A phenylalanine in a loop of HypA sat amid a cluster of binder side chains, and that ring is our way into this site. HypA, a hydrogenase maturation factor, came here from the PVC group of bacteria, and the binder was a nanobody. Every structure and binding effect I describe was predicted by computation, and none was measured.

The target sequence was: MHEASIMQNVFDLACDRMRAESATRIVRVRLRVGALAGVVPEALAFAFEAMRAGTPAALAEIEFERVPARLVCRACQREFEPDGFPDACPCCGSWNVDVRHGHELDLVLVEFARED

The starting nanobody, numbered sequentially rather than by an antibody scheme, was: EVQLQASGGGFVQPGGSLRLSCAASGYTFDIYIMGWFRQAPGKEREFVSAISRGGGGATYYADSVKGRFTISRDNSKNTVYLQMNSLRAEDTATYYCAPLKPGGYVYNPDDYDYWGQGTQVTVSS

Here is the predicted structure of the unmutated complex.
């Protein structure tokens, strides 16, 4: 899956919300992007700019909330933010971790024009 | 200790198939995006394919391999696979696997780490 496919899904969701609110124009979209998601805001913004023409979001702004990776050590239960590879727990050195945050790729806000 | 071991390469005729494997150890495999890259002599390492963590994860393909290669993973075996069909002479390269660093971009080889020795794929023309 690439940025265009991600962004098409974002437009579809935003338009569904627009119709549910009986609005006709989208003015702002906010995405939450986790560090472990493999996409970067710059690439998503480029796809958004390339695809927005001819949609209800043609003049909309896009914003990003970046979510750092937060891991939980399975051995000592401490939370930590990885500082690169490898992701060993800084407290006990264990390599066994779970992800608390970092996989996010969500539409968290759609703002509409209230001109009618 | 993080280790990635690619295998399954070999000699194959054009139109043939190979299945590459990448066994991972020393880290929690299922939380990272895994990528395949390739490098022919005298060329830069180029993106081939990537797969996100398990549970309905996304797959990514370079345009040159889309429709011919299929990436998959088996989290119970800590292994990622690359099924390569309809092989061509231009697919000849050393194939490498690696995990994507946190904050990294899936297509950027500089955002991957722990490159192993790779496995050689040779397609005779």
């Amino acid at each position: 899956m690439h940025e265009a496919s991600i962004m098409q899904n974002v437009f579809d969701l935003a338009c569904d919300r627009m119709r549910a609110e009986s609005a006709t124009r989208i003015v702002r979209v906010r995405l939450r992007v986790g560090a472990l998601a493999g996409v970067v805001p710059e690439a998503l913004a480029f796809a958004f700019e390339a695809m927005r023409a001819g949609t209800p979001a043609a003049l909309a702004e896009i914003e990003f909330e970046r979510v750092p990776a937060r891991l939980v050590c399975r051995a000592c239960q401490r939370e930590f933010e990885p500082d690169g590879f490898p992701d060993a727990c800084p407290c006990c050195g264990s390599w066994n971790v779970d992800v608390r945050h970092g996989h996010e790729l969500d539409l968290v806000l759609v703002e509409f024009a209230r001109e009618d | 200790e993080v280790q990635l071991q690619a295998s399954g390469g070999g000699f194959v005729q054009p139109g043939g198939s190979l299945r590459l494997s990448c066994a991972a150890s020393g880290y929690t495999f299922d939380i990272y995006i895994m990528g395949w890259f390739r490098q022919a002599p005298g060329k830069e390492r180029e993106f081939v394919s990537a797969i996100s963590r398990g549970g309905g994860g996304a797959t990514y393909y370079a345009d040159s391999v889309k429709g011919r290669f299929t990436i998959s993973r088996d989290n119970s075996k800590n292994t990622v696979y690359l099924q390569m069909n309809s092989l061509r002479a231009e697919d000849t390269a050393t194939y490498y696997c690696a995990p994507l660093k946190p904050g990294g971009y899936v297509y950027n080889p500089d955002d991957y780490d722990y490159w192993g020795q790779g496995t050689q794929v040779t397609v005779s023309s």

That ring was the target's Phe85, met by the binder's Tyr32 in CDR1 and Pro99, Lys101, Pro102 and Tyr114 in CDR3. The binder's Gly103 and Val106 made backbone hydrogen bonds with the target's Ala35 and Gly38. Each step mutated the nanobody and was compared with the best design so far.

Step one, p.Arg53Leu with p.Leu100Pro, was predicted to bind far worse. Arg53 in CDR2 had packed against and hydrogen-bonded to the target's His103, while Leu100 in CDR3 only grazed the target. Leucine offers no side-chain hydrogen bond and proline constrains a loop, but no reliable pose emerged to show which mattered.

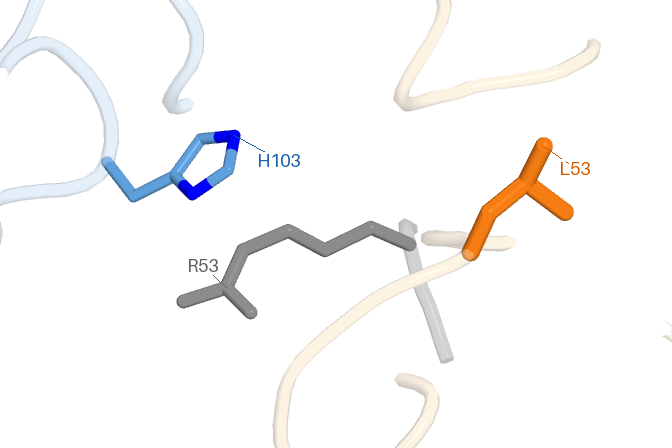
Here p.Arg53Leu is overlaid on the earlier pose near target His103, with the old side chain gray, the new one orange and the target's residues blue. The close-ups each come from a single predicted structure, whose polar contacts are dashed; the discussion ignores those that don't recur across predictions.

Step two combined p.Tyr32Gly, p.Lys101Ala and p.Tyr105Phe, for a large predicted loss. The first two trimmed side chains lying against the target's Phe85, and the third removed the hydroxyl from a residue hydrogen-bonded to the target's Glu3. The complex could not be modelled convincingly, and any of these might have been responsible.

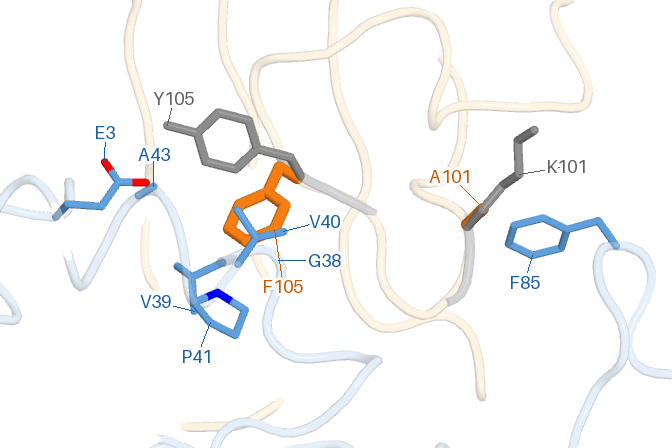
The overlay shows p.Tyr105Phe and p.Lys101Ala near target Glu3, Val40, Ala43 and Phe85.

Step three, p.Gly103Asn and p.Asp113Val in CDR3, was predicted to improve binding. Asn103 kept the backbone bond to the target's Ala35, packed against that residue and added a hydrogen bond to the target's Arg66. Val113 settled against the target's Phe85, which aspartate had only brushed, plausibly because a nonpolar group suits an aromatic face. The binder's Tyr107 also reached the target's His2. Both mutations were carried forward.

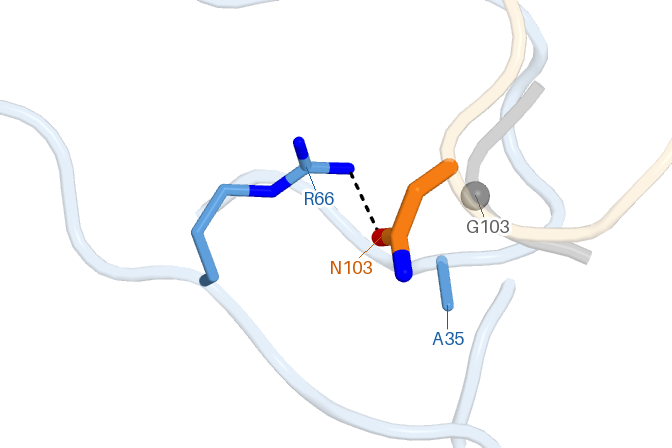
Here p.Gly103Asn is seen with target Ala35 and Arg66.

Step four brought p.Ile31Val, p.Arg53Trp and p.Tyr107Phe, and was superior by the score. In CDR1, Val31 kept the target's Val99, traded its Leu71 and Val97 for Leu36, and bonded through the backbone to its His103. Arg53 had by then only packed on that histidine; Trp53 also hydrogen-bonded to it and covered the target's Ala37, as a broad ring with an NH can. Phe107 stayed on the target's His2. All three were kept, with the credit undivided.

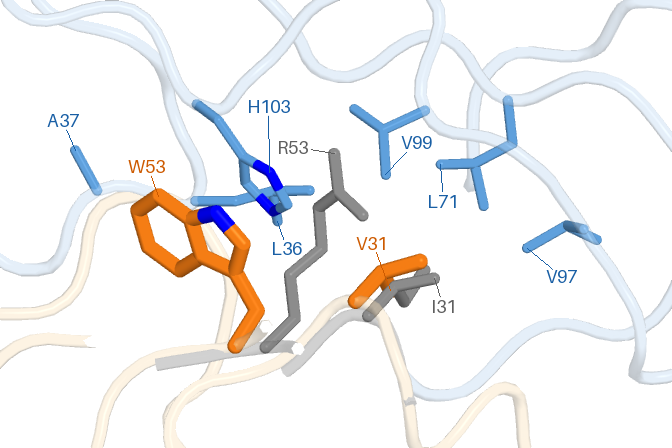
The view shows p.Ile31Val and p.Arg53Trp among target Leu36, Ala37, Val99 and His103.

In step five, p.Trp53Leu and p.Val106Pro were predicted to impair binding severely. No trustworthy pose remained. Leucine gave up the ring that had covered the target's Ala37 and His103, and proline, lacking a backbone NH, may have disrupted the pairing of CDR3 with the target's Gly38.

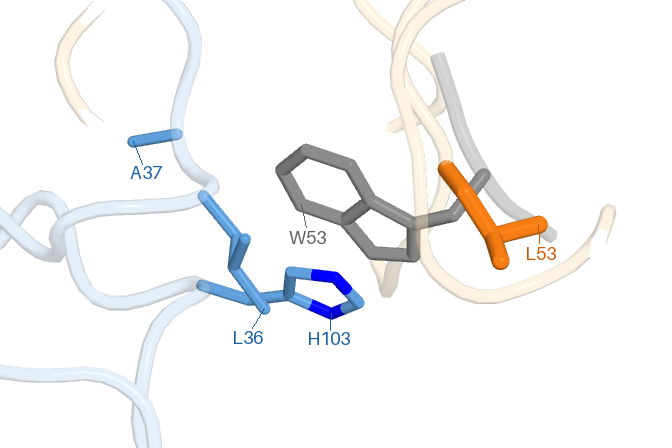
Here p.Trp53Leu appears beside target Leu36, Ala37 and His103.

Step six, p.Tyr27Asp with p.Tyr32Ser, was far inferior by the score. These CDR1 tyrosines had together covered the target's Leu36, Phe85 and Pro86. Small polar replacements presumably suited that greasy patch poorly, though the binder's placement was too uncertain to check.

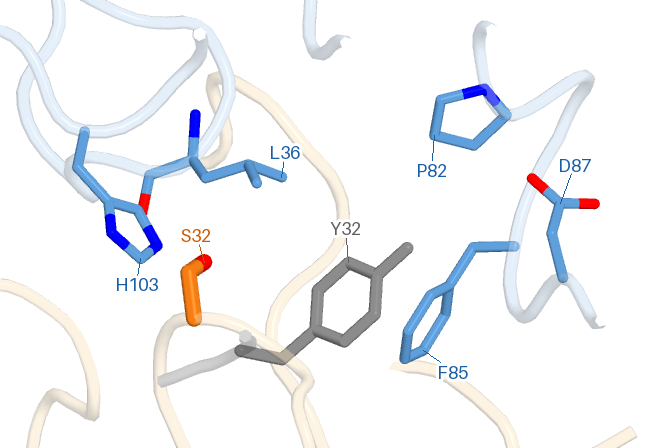
The overlay shows p.Tyr32Ser near target Leu36, Phe85 and Asp87.

Step seven paired p.Thr28Tyr with p.Trp53Leu and gave a predicted loss. Thr28 in CDR1 had rested on the target's Trp95 and Val97, whereas tyrosine found no stable partner. Leu53 still touched the target's His103, but without the hydrogen bond or the Ala37 contact, and the binder's Val31 lost its bond to that histidine too. Leu53 thus allowed a pose, hinting that Pro106 had contributed to the larger loss in step five.

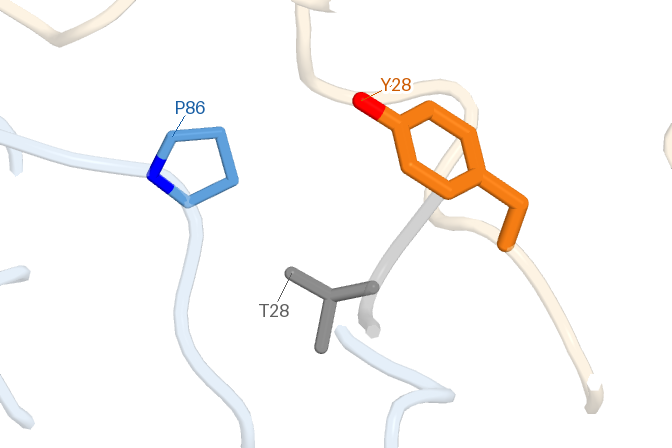
Here p.Thr28Tyr is drawn near target Pro86, with the old binder laid onto the new pose.

Step eight, p.Ile33Pro, p.Trp53Leu and p.Val106Pro, was predicted to bind much worse. Pro33 in CDR1 packed against the target's Leu36 and Gly38, which isoleucine had only skimmed, and new hydrogen bonds appeared elsewhere. But Leu53 hardly reached the target's His103, Pro106 lost the backbone bond to its Gly38, and the binder's Tyr105 let go of its Glu3. The fresh contacts apparently could not replace the old ones.

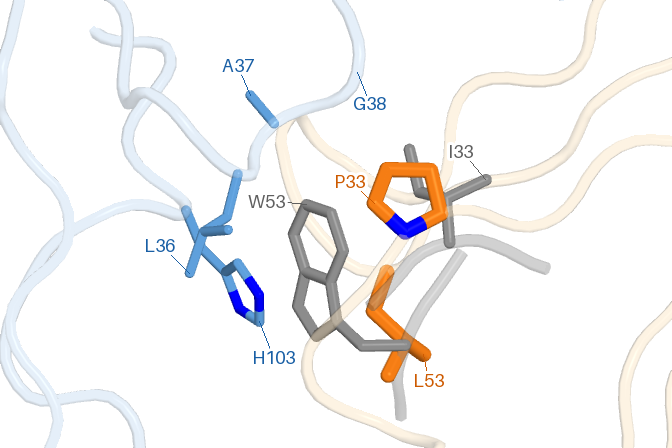
The view shows p.Ile33Pro and p.Trp53Leu with target Leu36, Ala37, Gly38 and His103.

With p.Tyr105Pro and p.Phe107Arg, step nine produced a large predicted loss. Tyr105 had bonded to the target's Glu3 and lain against its Val40 and Ala43, while Phe107 met its His2. Removing both CDR3 rings probably undid the hold on these helical regions, although no dependable pose was available to confirm it.

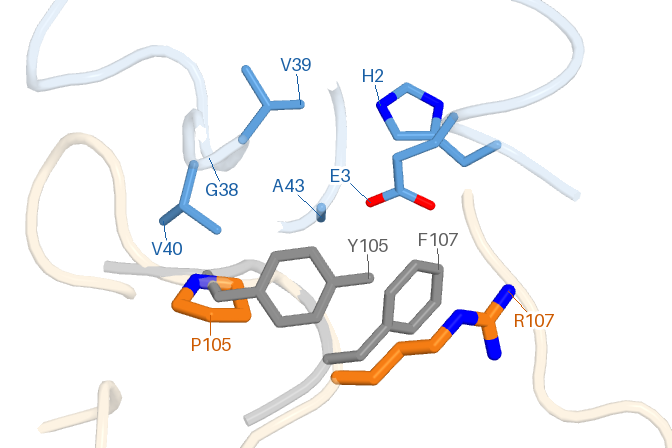
The overlay shows p.Tyr105Pro and p.Phe107Arg near target His2, Glu3, Val40 and Ala43.

Step ten, p.Pro99Ile and p.Phe107Tyr, was predicted to bind better. At the base of CDR3, Pro99 had packed on the target's Phe85; Ile99 met its Pro86 instead, as did the binder's Tyr32. Tyr107 touched the target's His2 just as phenylalanine had, while the binder's Thr28 lost its packing. The benefit may have come from rearranged nonpolar contacts, but neither mutation was tested alone. This became the best design so far.

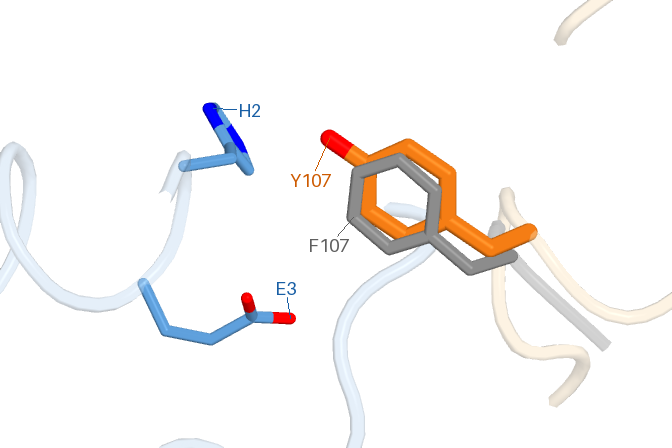
Here p.Phe107Tyr is seen with target His2 and Glu3.

Step eleven, p.Pro102Leu with p.Gly104Met, ranked far inferior by the score. Pro102 had nestled among the target's Leu36, Gly84, Phe85 and Pro86, while Gly104 lightly touched the loop around its Gly38. Larger side chains may have crowded or reshaped CDR3, but that is inference, since no credible pose resulted.

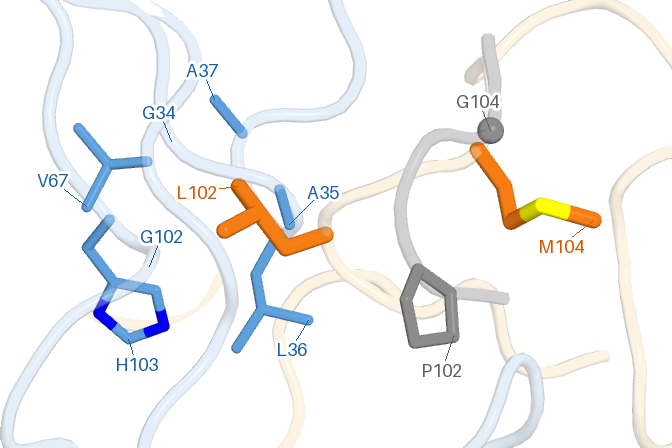
The overlay shows p.Pro102Leu and p.Gly104Met near target Ala35, Leu36 and Ala37.

For step twelve, p.Asp30Glu, p.Tyr107Phe and p.Val113Ala, the prediction was worse binding. Glu30 in CDR1 remained peripheral, and Phe107 kept the target's His2. Ala113 held the target's Phe85 but no longer reached its Pro86, and the binder's Tyr32 and Ile99 likewise shifted from that proline to the phenylalanine. Thinner coverage of the proline may explain the loss.

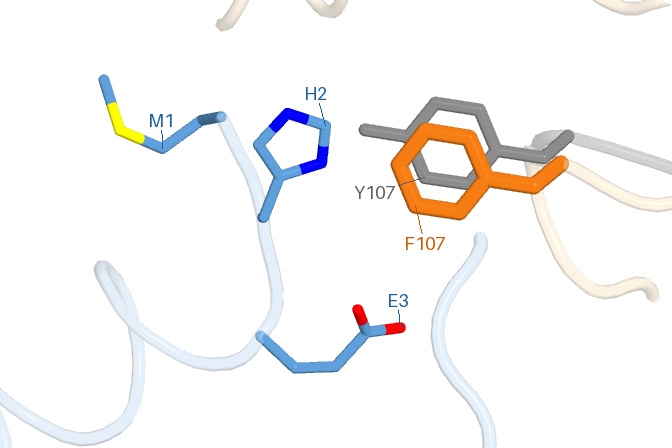
Here p.Tyr107Phe appears with target Met1, His2 and Glu3.

Step thirteen introduced p.Ile33Gln, p.Asn103Ile and p.Tyr114Phe, and was predicted to impair binding greatly. Glutamine put a polar group near the target's Leu36, isoleucine could not make asparagine's bond to its Arg66, and phenylalanine lacked the hydroxyl of a tyrosine bonded to its Pro86 backbone. Without a reliable pose, these effects could not be separated.

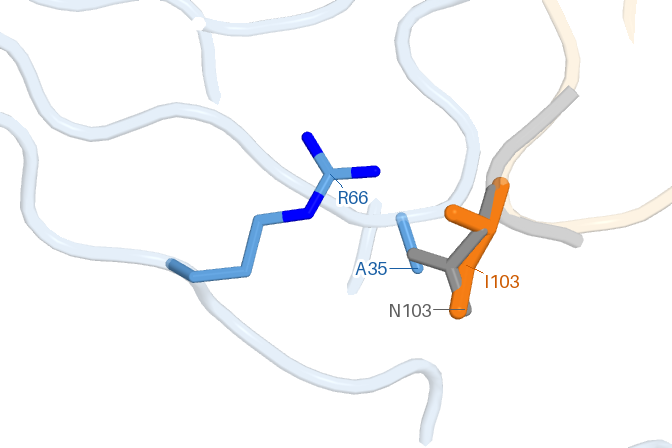
The view shows p.Asn103Ile with target Ala35 and Arg66.

Step fourteen, p.Ile33Leu and p.Asn103Gly, gave a large predicted loss. The complex was again unresolved. Glycine removed the side chain that met the target's Ala35 and Arg66, yet the starting design had docked with glycine there, and Ile33 had made only glancing contact. The contacts did not explain so large an effect.

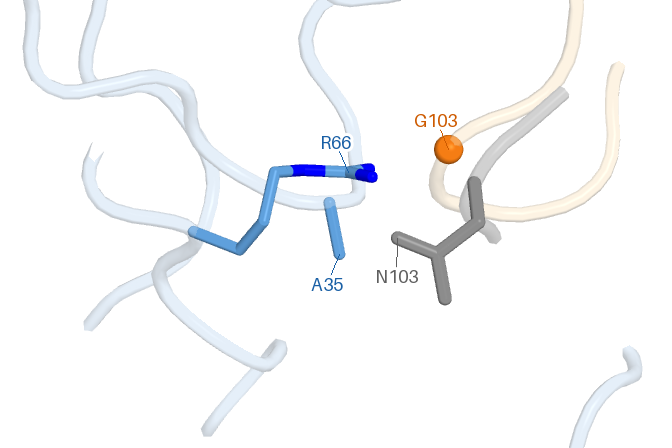
The overlay shows p.Asn103Gly near target Ala35 and Arg66.

Step fifteen, p.Trp53Asn, p.Asn103Trp and p.Tyr114Ile, left predicted binding about level. Asn53 nearly lost touch with the target's His103, and Ile114 packed on its Pro86 without the hydrogen bond. Trp103 gave up the bond to the target's Arg66 but kept the backbone pairing and spread across its Ala35, Arg66, Val67 and Pro68. That broader packing may have offset the losses. These mutations were not adopted.

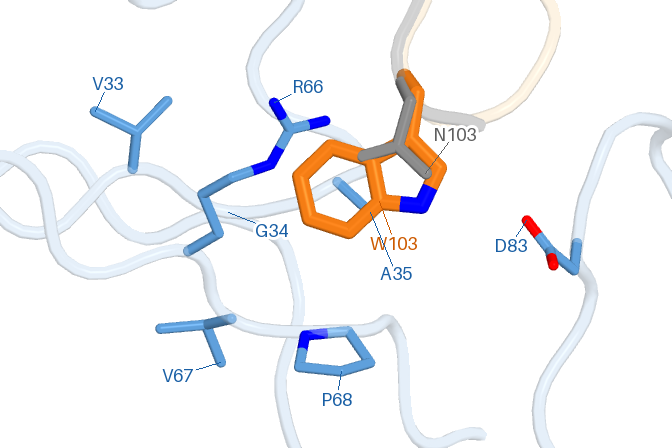
Here p.Asn103Trp is drawn with target Ala35, Arg66, Val67 and Pro68.

The best design overall came from step ten. It carried p.Ile31Val, p.Arg53Trp, p.Pro99Ile, p.Gly103Asn and p.Asp113Val, had a confidently modelled interface, and was predicted to bind far better than the start.

Its sequence was: EVQLQASGGGFVQPGGSLRLSCAASGYTFDVYIMGWFRQAPGKEREFVSAISWGGGGATYYADSVKGRFTISRDNSKNTVYLQMNSLRAEDTATYYCAILKPNGYVYNPDDYVYWGQGTQVTVSS

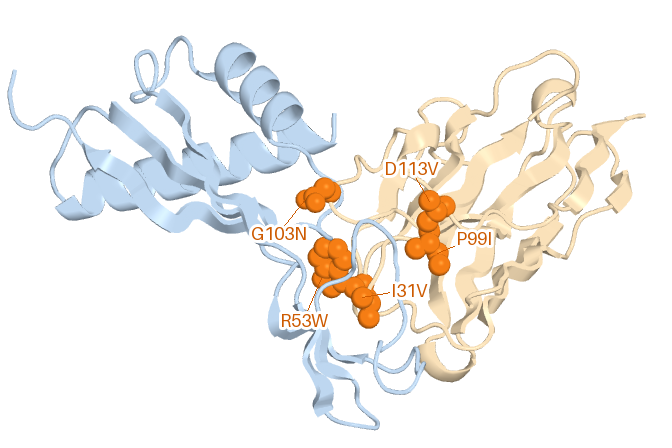
The whole final complex shows the target in pale blue and the binder in pale orange, with side chains that differ from the start as orange spheres.

So what did this target want? The predictions favored nonpolar cover for its Leu36, Phe85 and Pro86, supplied by the binder's Tyr32, Ile99, Pro102, Val113 and Tyr114. They favored backbone pairing from binder positions 103 and 106 to the target's Ala35 and Gly38, with asparagine at 103 reaching the target's Arg66, or possibly tryptophan packing there instead. They also favored the binder's Tyr105 against the target's Glu3, an aromatic ring at 107 against its His2, and Trp53 with a compact Val31 beside its His103.

The changes to avoid, with the caution that all came in combinations, were leucine at binder position 53, proline at 100, 105 or 106, extra bulk at 102 and 104, and small replacements for the CDR1 tyrosines. Above all, the predictions favored keeping the CDR3 backbone pairing intact and fitting side chains around it.